# Sequence edits in a nanobody designed against GreA

The target is the transcription elongation factor GreA from Deinococcus: MAREIKLTREGYERLQKTLANEQQRLAEATRILQEQLENAADYEDSGLEDAKREKMNIEARIDELEDTLARAVIMEGANGDEGRASLGAIVVLVDENSKREMRVQLVSAPEASVLGGGLPKISDDSPVGTALLGKKAGESFVVNLGARQAKYKVKSVEY

The starting nanobody, numbered sequentially like the target, is: QVQLQESGGGLVQAGGSLRLSCAASAALDDIQAIGWYRQAPGKERAAAAAAFSLGYTYAADSVKGRFTISRDNAKNTVYLQMNSLKPEDTAVYYCAARLFDNTSKLYWGQGTQVTVSS

In silico complex, binder last:
């Protein structure tokens, strides 16, 4: 049985936009494939196979996105009681050893991004995300990171 | 403003293991996140695994349990240990890094080819 997938409102909207973009790419890939089929007798088989593969790849991505969106449950406003971190929160953390500040957004696993441009998103089921849930500004927590521990302080929580 | 150099790619049989290295020109403590993207033939470049300065690591569902990212701060190097390799893991693997400079910029290595034969 498929499980429900919890998303922020912004995450849901982002996936919808991605789906719309993939649907436009599917239309283009379909036109390209039709052109290759029309000329198959006169063209290399590799051109036809490339067009088939591209269309199938896009269809697979669309199927995955549609399944995710169909199972999605939008979490309410993500405003934690008393300003506590919950899904959707934008949190500024301070590494207590290095004193470096990090601004991250707490999200569900399907939304998580570590290396993308813009605001880094961390999963609520990660060690840091799990420890961060329910914290408010001024609170600290410790996370075990394999062979070492790291200590972070919540500087701010906002939505 | 950081240079990344990958190494360790090559040809390996399915079920085998390979370890990729990414040497950074900056100290790893000055890097907010560093990890690996891969691009298989006919597919978009996608994140495979990454290490975040918070000590948090990430692995895509398709490689979870098989790929492990680690770091050697003394050598400014991040490793990707790839075990139980499958033909579907065939791709160009790119090291990528994000700095603490509050830009949206990612810095990329040149890529290294990994080919997994059956």
């Amino acid at each position: 049985m498929a499980r429900e997938i919890k998303l922020t409102r912004e995450g849901y909207e982002r996936l919808q936009k991605t789906l719309a973009n993939e649907q436009q790419r599917l239309a283009e890939a379909t036109r390209i494939l039709q052109e290759q089929l029309e000329n198959a007798a006169d063209y290399e088989d590799s051109g036809l196979e490339d067009a088939k593969r591209e269309k199938m790849n896009i269809e697979a991505r669309i199927d995955e996105l549609e399944d995710t969106l169909a199972r999605a449950v939008i979490m309410e406003g993500a405003n934690g009681d008393e300003g506590r971190a919950s899904l959707g929160a934008i949190v500024v953390l301070v590494d207590e050893n290095s004193k470096r500040e990090m601004r991250v957004q707490l999200v569900s696993a399907p939304e998580a991004s570590v290396l993308g441009g813009g605001l880094p998103k961390i999963s609520d089921d990660s060690p840091v995300g799990t420890a961060l849930l329910g914290k408010k500004a001024g609170e600290s927590f410790v996370v075990n990171l394999g062979a070492r521990q790291a200590k972070y302080k919540v500087k701010s929580v906002e939505y | 403003q950081v240079q990344l150099q990958e190494s360790g790619g090559g040809l390996v049989q399915a079920g085998g293991s390979l370890r990729l290295s990414c040497a950074a020109s900056a100290a790893l403590d000055d890097i907010q996140a560093i990890g690996w993207y891969r691009q298989a033939p006919g597919k978009e470049r996608a994140a495979a695994a990454a290490a975040f300065s918070l000590g948090y690591t990430y692995a895509a569902d398709s490689v979870k349990g098989r790929f492990t990212i680690s770091r050697d701060n003394a050598k400014n190097t991040v490793y990707l240990q790839m075990n139980s390799l499958k033909p579907e893991d065939t791709a160009v693997y790119y090291c990528a890094a994000r700095l603490f400079d509050n830009t949206s910029k990612l810095y990329w290595g040149q890529g290294t080819q990994v080919t997994v034969s059956s």

All structures and binding outcomes described here are predictions from modeled complexes, and none has been measured.

## F100Y

Predicted affinity after F100Y is essentially unchanged. The edit adds a hydroxyl to an aromatic ring in CDR3. Neither form of the binder has a reliable placement on the target, so no contacts can be compared. The starting design remains the parent sequence, the best so far and the basis for the next edit.

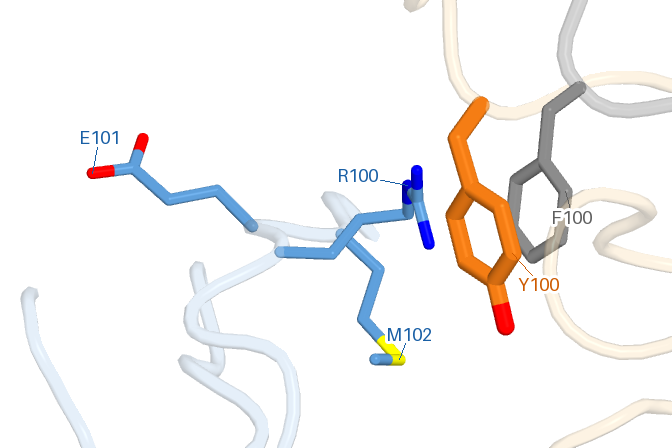
F100Y near target R100, E101 and M102, with the old side chain gray, the new one orange and target residues blue. The close-ups each come from a single predicted structure, whose polar contacts are dashed; only those that persist from model to model count as bonds in the text.

## Y56F

Modeling suggests that, upon Y56F, the binder loses affinity. This CDR2 edit removes a hydroxyl, but both complexes are too uncertain to explain the decline. Y56 is kept.

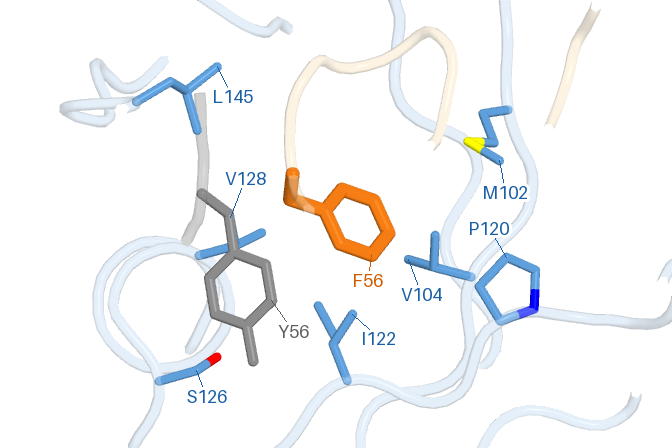
Y56F with target residues including M102, V104, I122 and V128.

## Q32F

For Q32F, the prediction is a large improvement. With phenylalanine replacing glutamine in CDR1, the binder now has a well-defined placement, in which F32 rests against target M102 and V104, on a strand, and P120, in a loop. This nonpolar patch probably suits an aromatic ring better than a polar amide. The variant becomes the parent sequence.

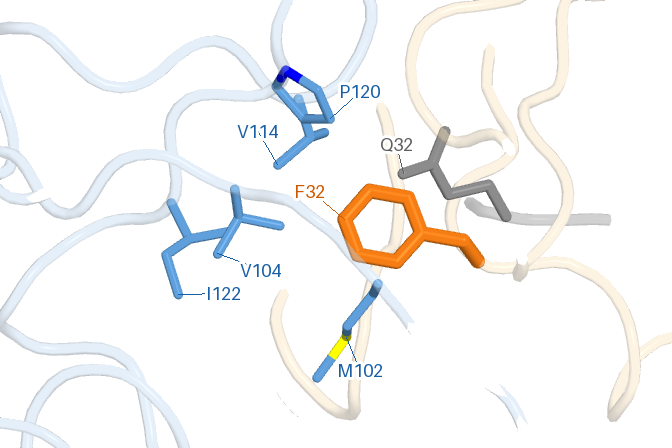
Q32F with target M102, V104, V114, P120 and I122.

## F100Y revisited

Predicted affinity after F100Y, now made alongside F32, is reduced. Either ring lies against target R100 and M102, so the hydroxyl adds no new partner. Elsewhere, binder Y56 loses its packing against target D125, and binder Y58 against target S123, which may reflect a shift of the binder. F100 stays.

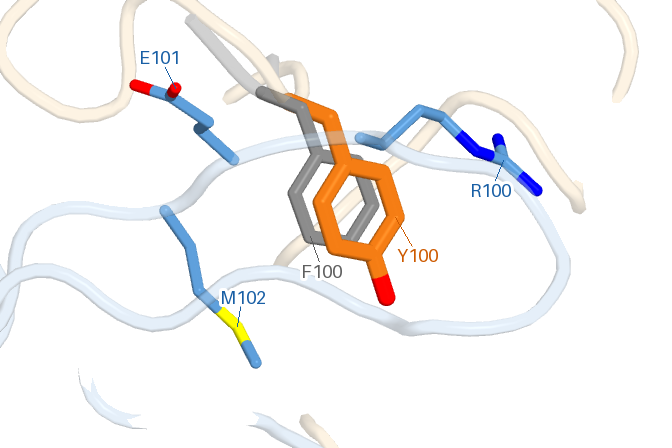
F100Y with target R100, E101 and M102, the old binder superimposed on the new pose.

## Y56F revisited

Modeling suggests that, upon Y56F, the current parent sequence loses much of its affinity. Binder Y56 hydrogen-bonds to target D125 and packs along D125, S126 and P127. Phenylalanine cannot donate that bond, and the variant has no dependable binding mode. The hydroxyl therefore seems important, consistent with the earlier decline, and Y56 is retained.

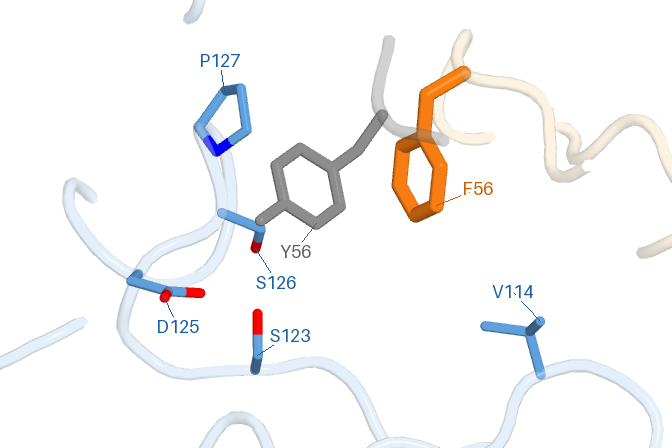
Y56F with target V114, S123, D125, S126 and P127.

## L106I

For L106I, the prediction is a large setback. In CDR3, L106 packs against target L115, which isoleucine only grazes. Binder R98 also loses its hydrogen bond to the backbone of target G117, and binder T103 its contact with target M102. Moving the branch nearer the backbone appears to spoil the fit, so leucine stays.

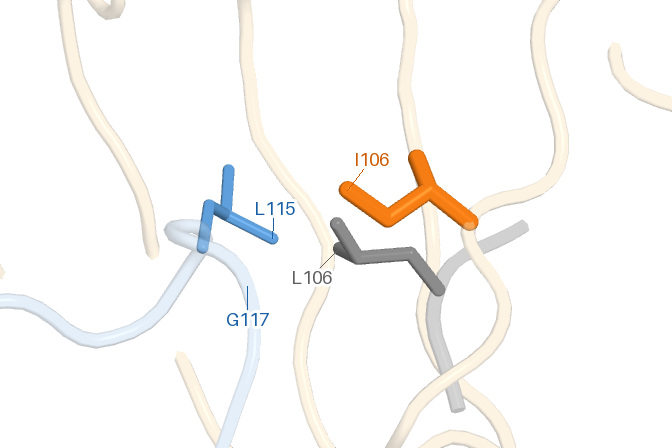
L106I with target L115 and G117.

## D29S

Predicted affinity after D29S is lower. Both residues at this CDR1 position hydrogen-bond through their backbone to target R100, so the direct contact does not explain the result. Binder R98 loses its bond to the backbone of target G118, and binder T103 again leaves target M102. Removing a negative charge near an arginine may contribute. D29 is kept.

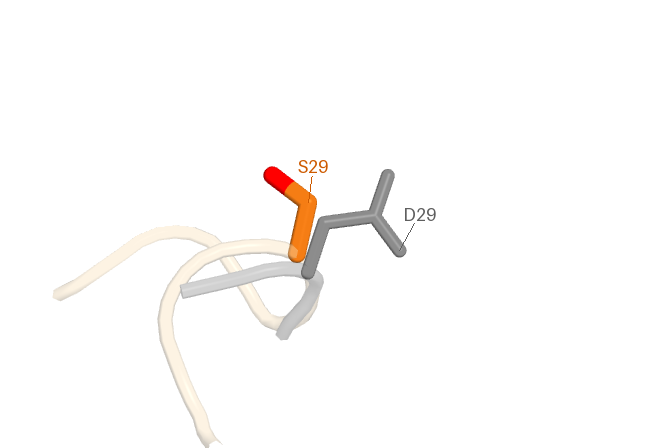
D29S, with the old binder superimposed on the new pose and no target residue close enough to draw.

## R98I

Modeling suggests that, upon R98I, the binder loses affinity sharply. From CDR3, R98 hydrogen-bonds to the backbone of target V114, G116, G117 and G118 while packing against L115 and P120. Arginine is long and rich in donors, well suited to a glycine-rich loop with accessible carbonyls. Isoleucine offers neither reach nor side-chain donors, which plausibly explains why no convincing complex emerges. R98 remains.

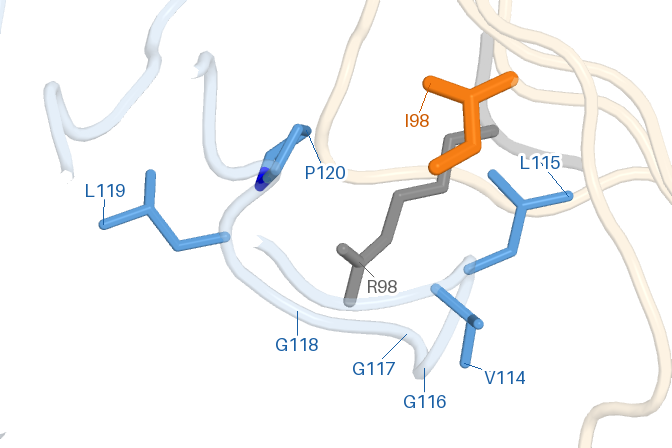
R98I with the target loop from V114 to P120.

## S53V

For S53V, the prediction is a major setback. The small S53 of CDR2 sits against target V114. Valine might seem a natural partner for another valine, yet the binder's placement becomes uncertain. The site may lack room for a branched residue, or serine's hydroxyl may support the loop. The edit is dropped.

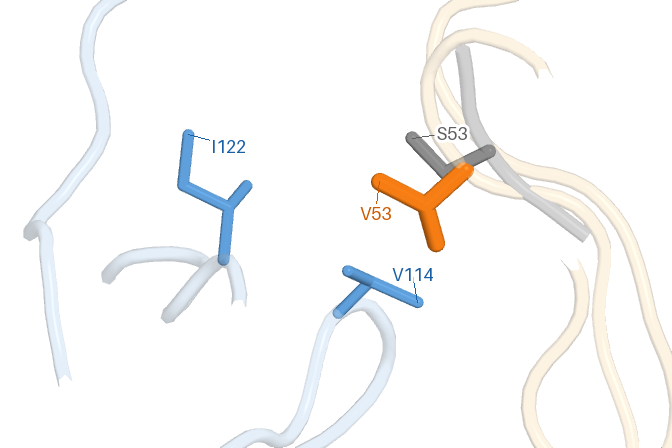
S53V with target V114 and I122, the variant superimposed on the earlier design's pose.

## S53Y

Predicted affinity after S53Y is greatly reduced. Tyrosine keeps serine's contact with target V114 and reaches I122 as well. However, binder Y56 loses its hydrogen bond and packing with target D125, and binder Y58 its bond to the backbone of target S123. Both replacements for S53 are larger than serine, suggesting that bulk here disturbs CDR2. Serine stays.

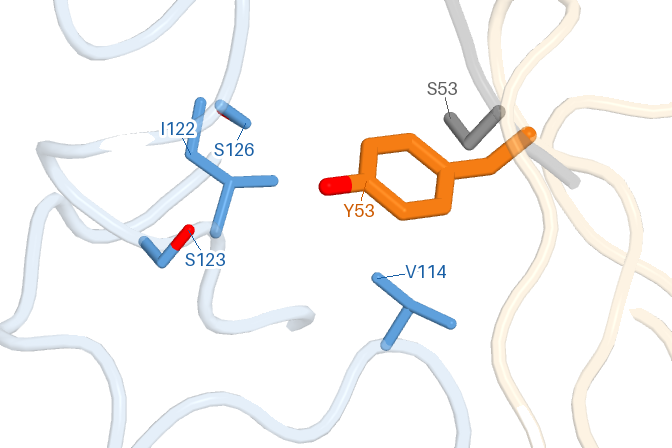
S53Y with target V114, I122, S123 and S126.

## S104L

Modeling suggests that, upon S104L, the binder gains affinity. In CDR3, serine only brushes target G118 and L119, whereas leucine packs against G118, where the absence of a side chain leaves the backbone accessible.

Other contacts rearrange. Binder D29 gains a salt bridge with target R148, and binder R98 and F100 gain packing against target M102 and E101, respectively. Binder Y37 loses its hydrogen bond to the backbone of target G116, while binder L54 and R98 lose packing against target M102 and L115, respectively. The benefit may thus come from both local packing and this wider adjustment. L104 joins F32 in the parent sequence.

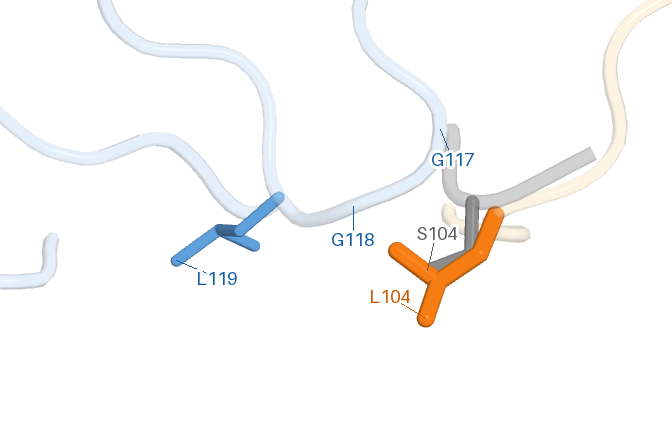
S104L with target G117, G118 and L119, the old binder superimposed on the new pose.

## F32E

For F32E, the prediction is a severe setback. Glutamate replaces the ring lying on target M102, V104 and P120, and the binder no longer settles reliably on the target. Glutamine gave the same uncertainty, so this patch appears to favor a hydrophobic side chain over a polar or charged one. F32 is retained.

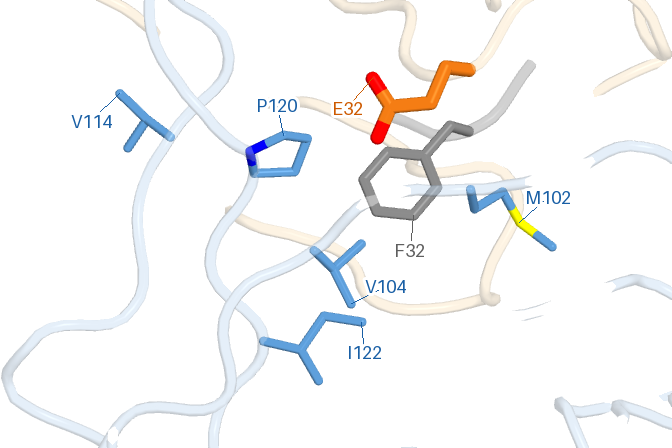
F32E with target M102, V104, V114, P120 and I122.

## I34L

Predicted affinity after I34L is much lower. Either residue at this CDR1 position makes only marginal contact with target L115. The losses arise in CDR3, where F100 leaves target E101 and Y152, and N102 loses its backbone-to-backbone hydrogen bond with target E101. I34 may help position that loop from within the nanobody, and it is kept.

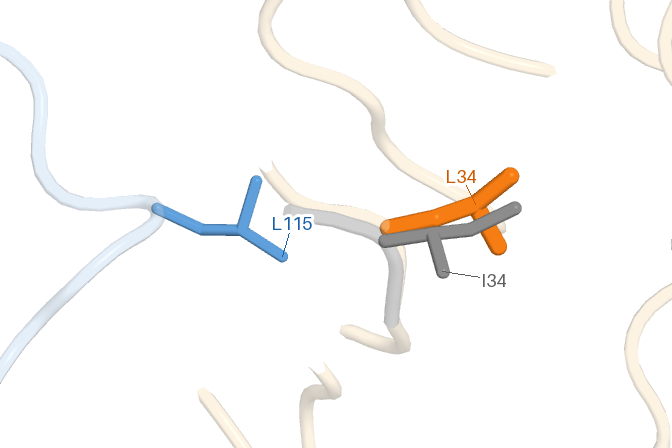
I34L with target L115.

## G55L

Modeling suggests that, upon G55L, the binder loses a great deal of affinity. In CDR2, glycine lies at the fringe of target P127 and L145, while leucine packs against L145. Binder F52 gains contacts with target V114, I122 and S126, but binder A51, S53 and L54 lose theirs with target L115, V114 and V128, respectively. Glycine probably permits a loop shape that leucine disfavors, so G55 stays.

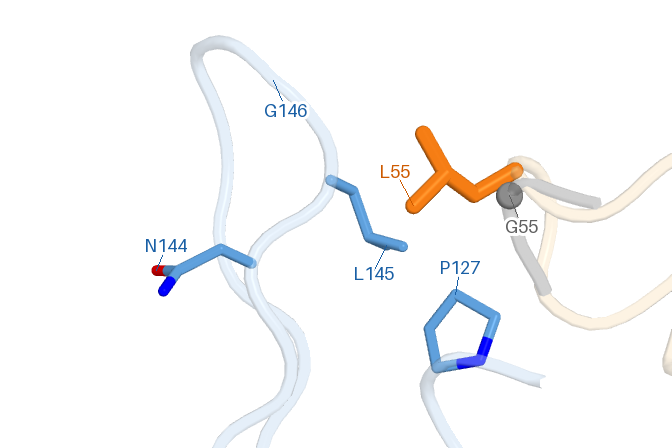
G55L with target P127, N144, L145 and G146, the old binder superimposed on the new pose.

## L99I

For L99I, the prediction is a large setback. L99 in CDR3 only skims target M102, and isoleucine makes no consistent target contact. Binder F100 loses target Y152, and binder N102 loses its backbone bond with target E101. As with I34L, the effect seems indirect, acting through the shape of CDR3. The edit is not carried forward.

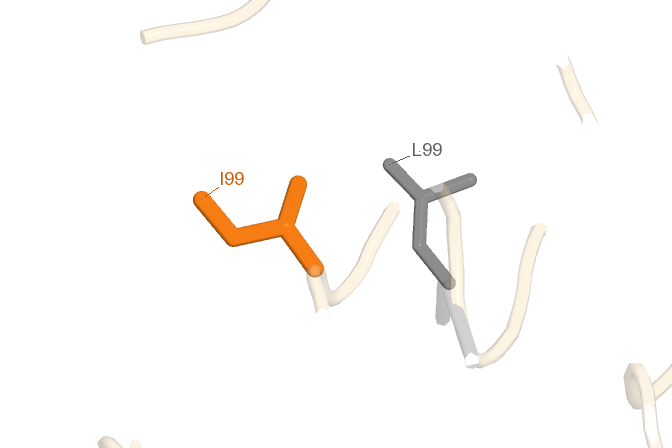
L99I, with no target residue close enough to draw.

## What the predictions favor

The best design is Q32F+S104L, which has a confidently modeled interface and is predicted to bind far better than the starting nanobody: QVQLQESGGGLVQAGGSLRLSCAASAALDDIFAIGWYRQAPGKERAAAAAAFSLGYTYAADSVKGRFTISRDNAKNTVYLQMNSLKPEDTAVYYCAARLFDNTLKLYWGQGTQVTVSS

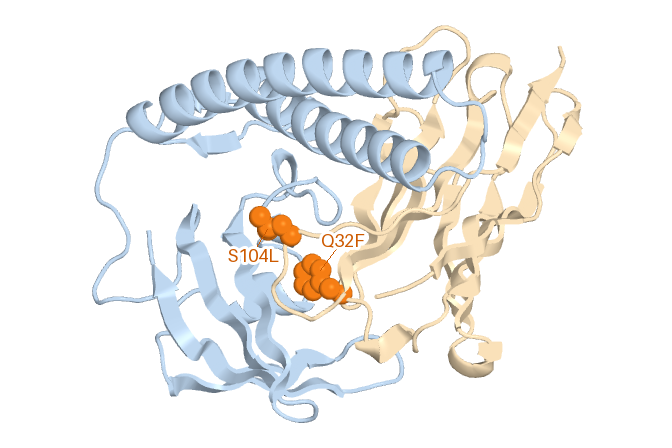
The final complex, with the target pale blue, the binder pale orange and the side chains that differ from the start as orange spheres.

The predictions favor a hydrophobic ring at binder position 32, covering target M102, V104 and P120. The target's V114–G118 loop is best served by hydrogen-bond donation from binder R98 and packing from binder leucines 104 and 106. Target D125 calls for the hydroxyl of binder Y56, with Y58 bonding to the backbone of target S123. On the target strand from R100 to R103, binder F100 supplies aromatic packing and N102 backbone pairing.

Acidic binder residues D29 and D30 complement target R148 and R100, respectively. The nanobody framework also meets a target helix, with Y37, Y94 and W108 packing around M56 and A60, and R45 forming a salt bridge with E66. Of these positions, only D29 is probed by an edit.

The models disfavor polar residues at binder position 32, bulk at 53 and 55, removing the hydroxyl at 56 or adding one at 100, and exchanging leucine and isoleucine at 34, 99 or 106. A new contact is unlikely to help if it displaces the loops that already fit the target.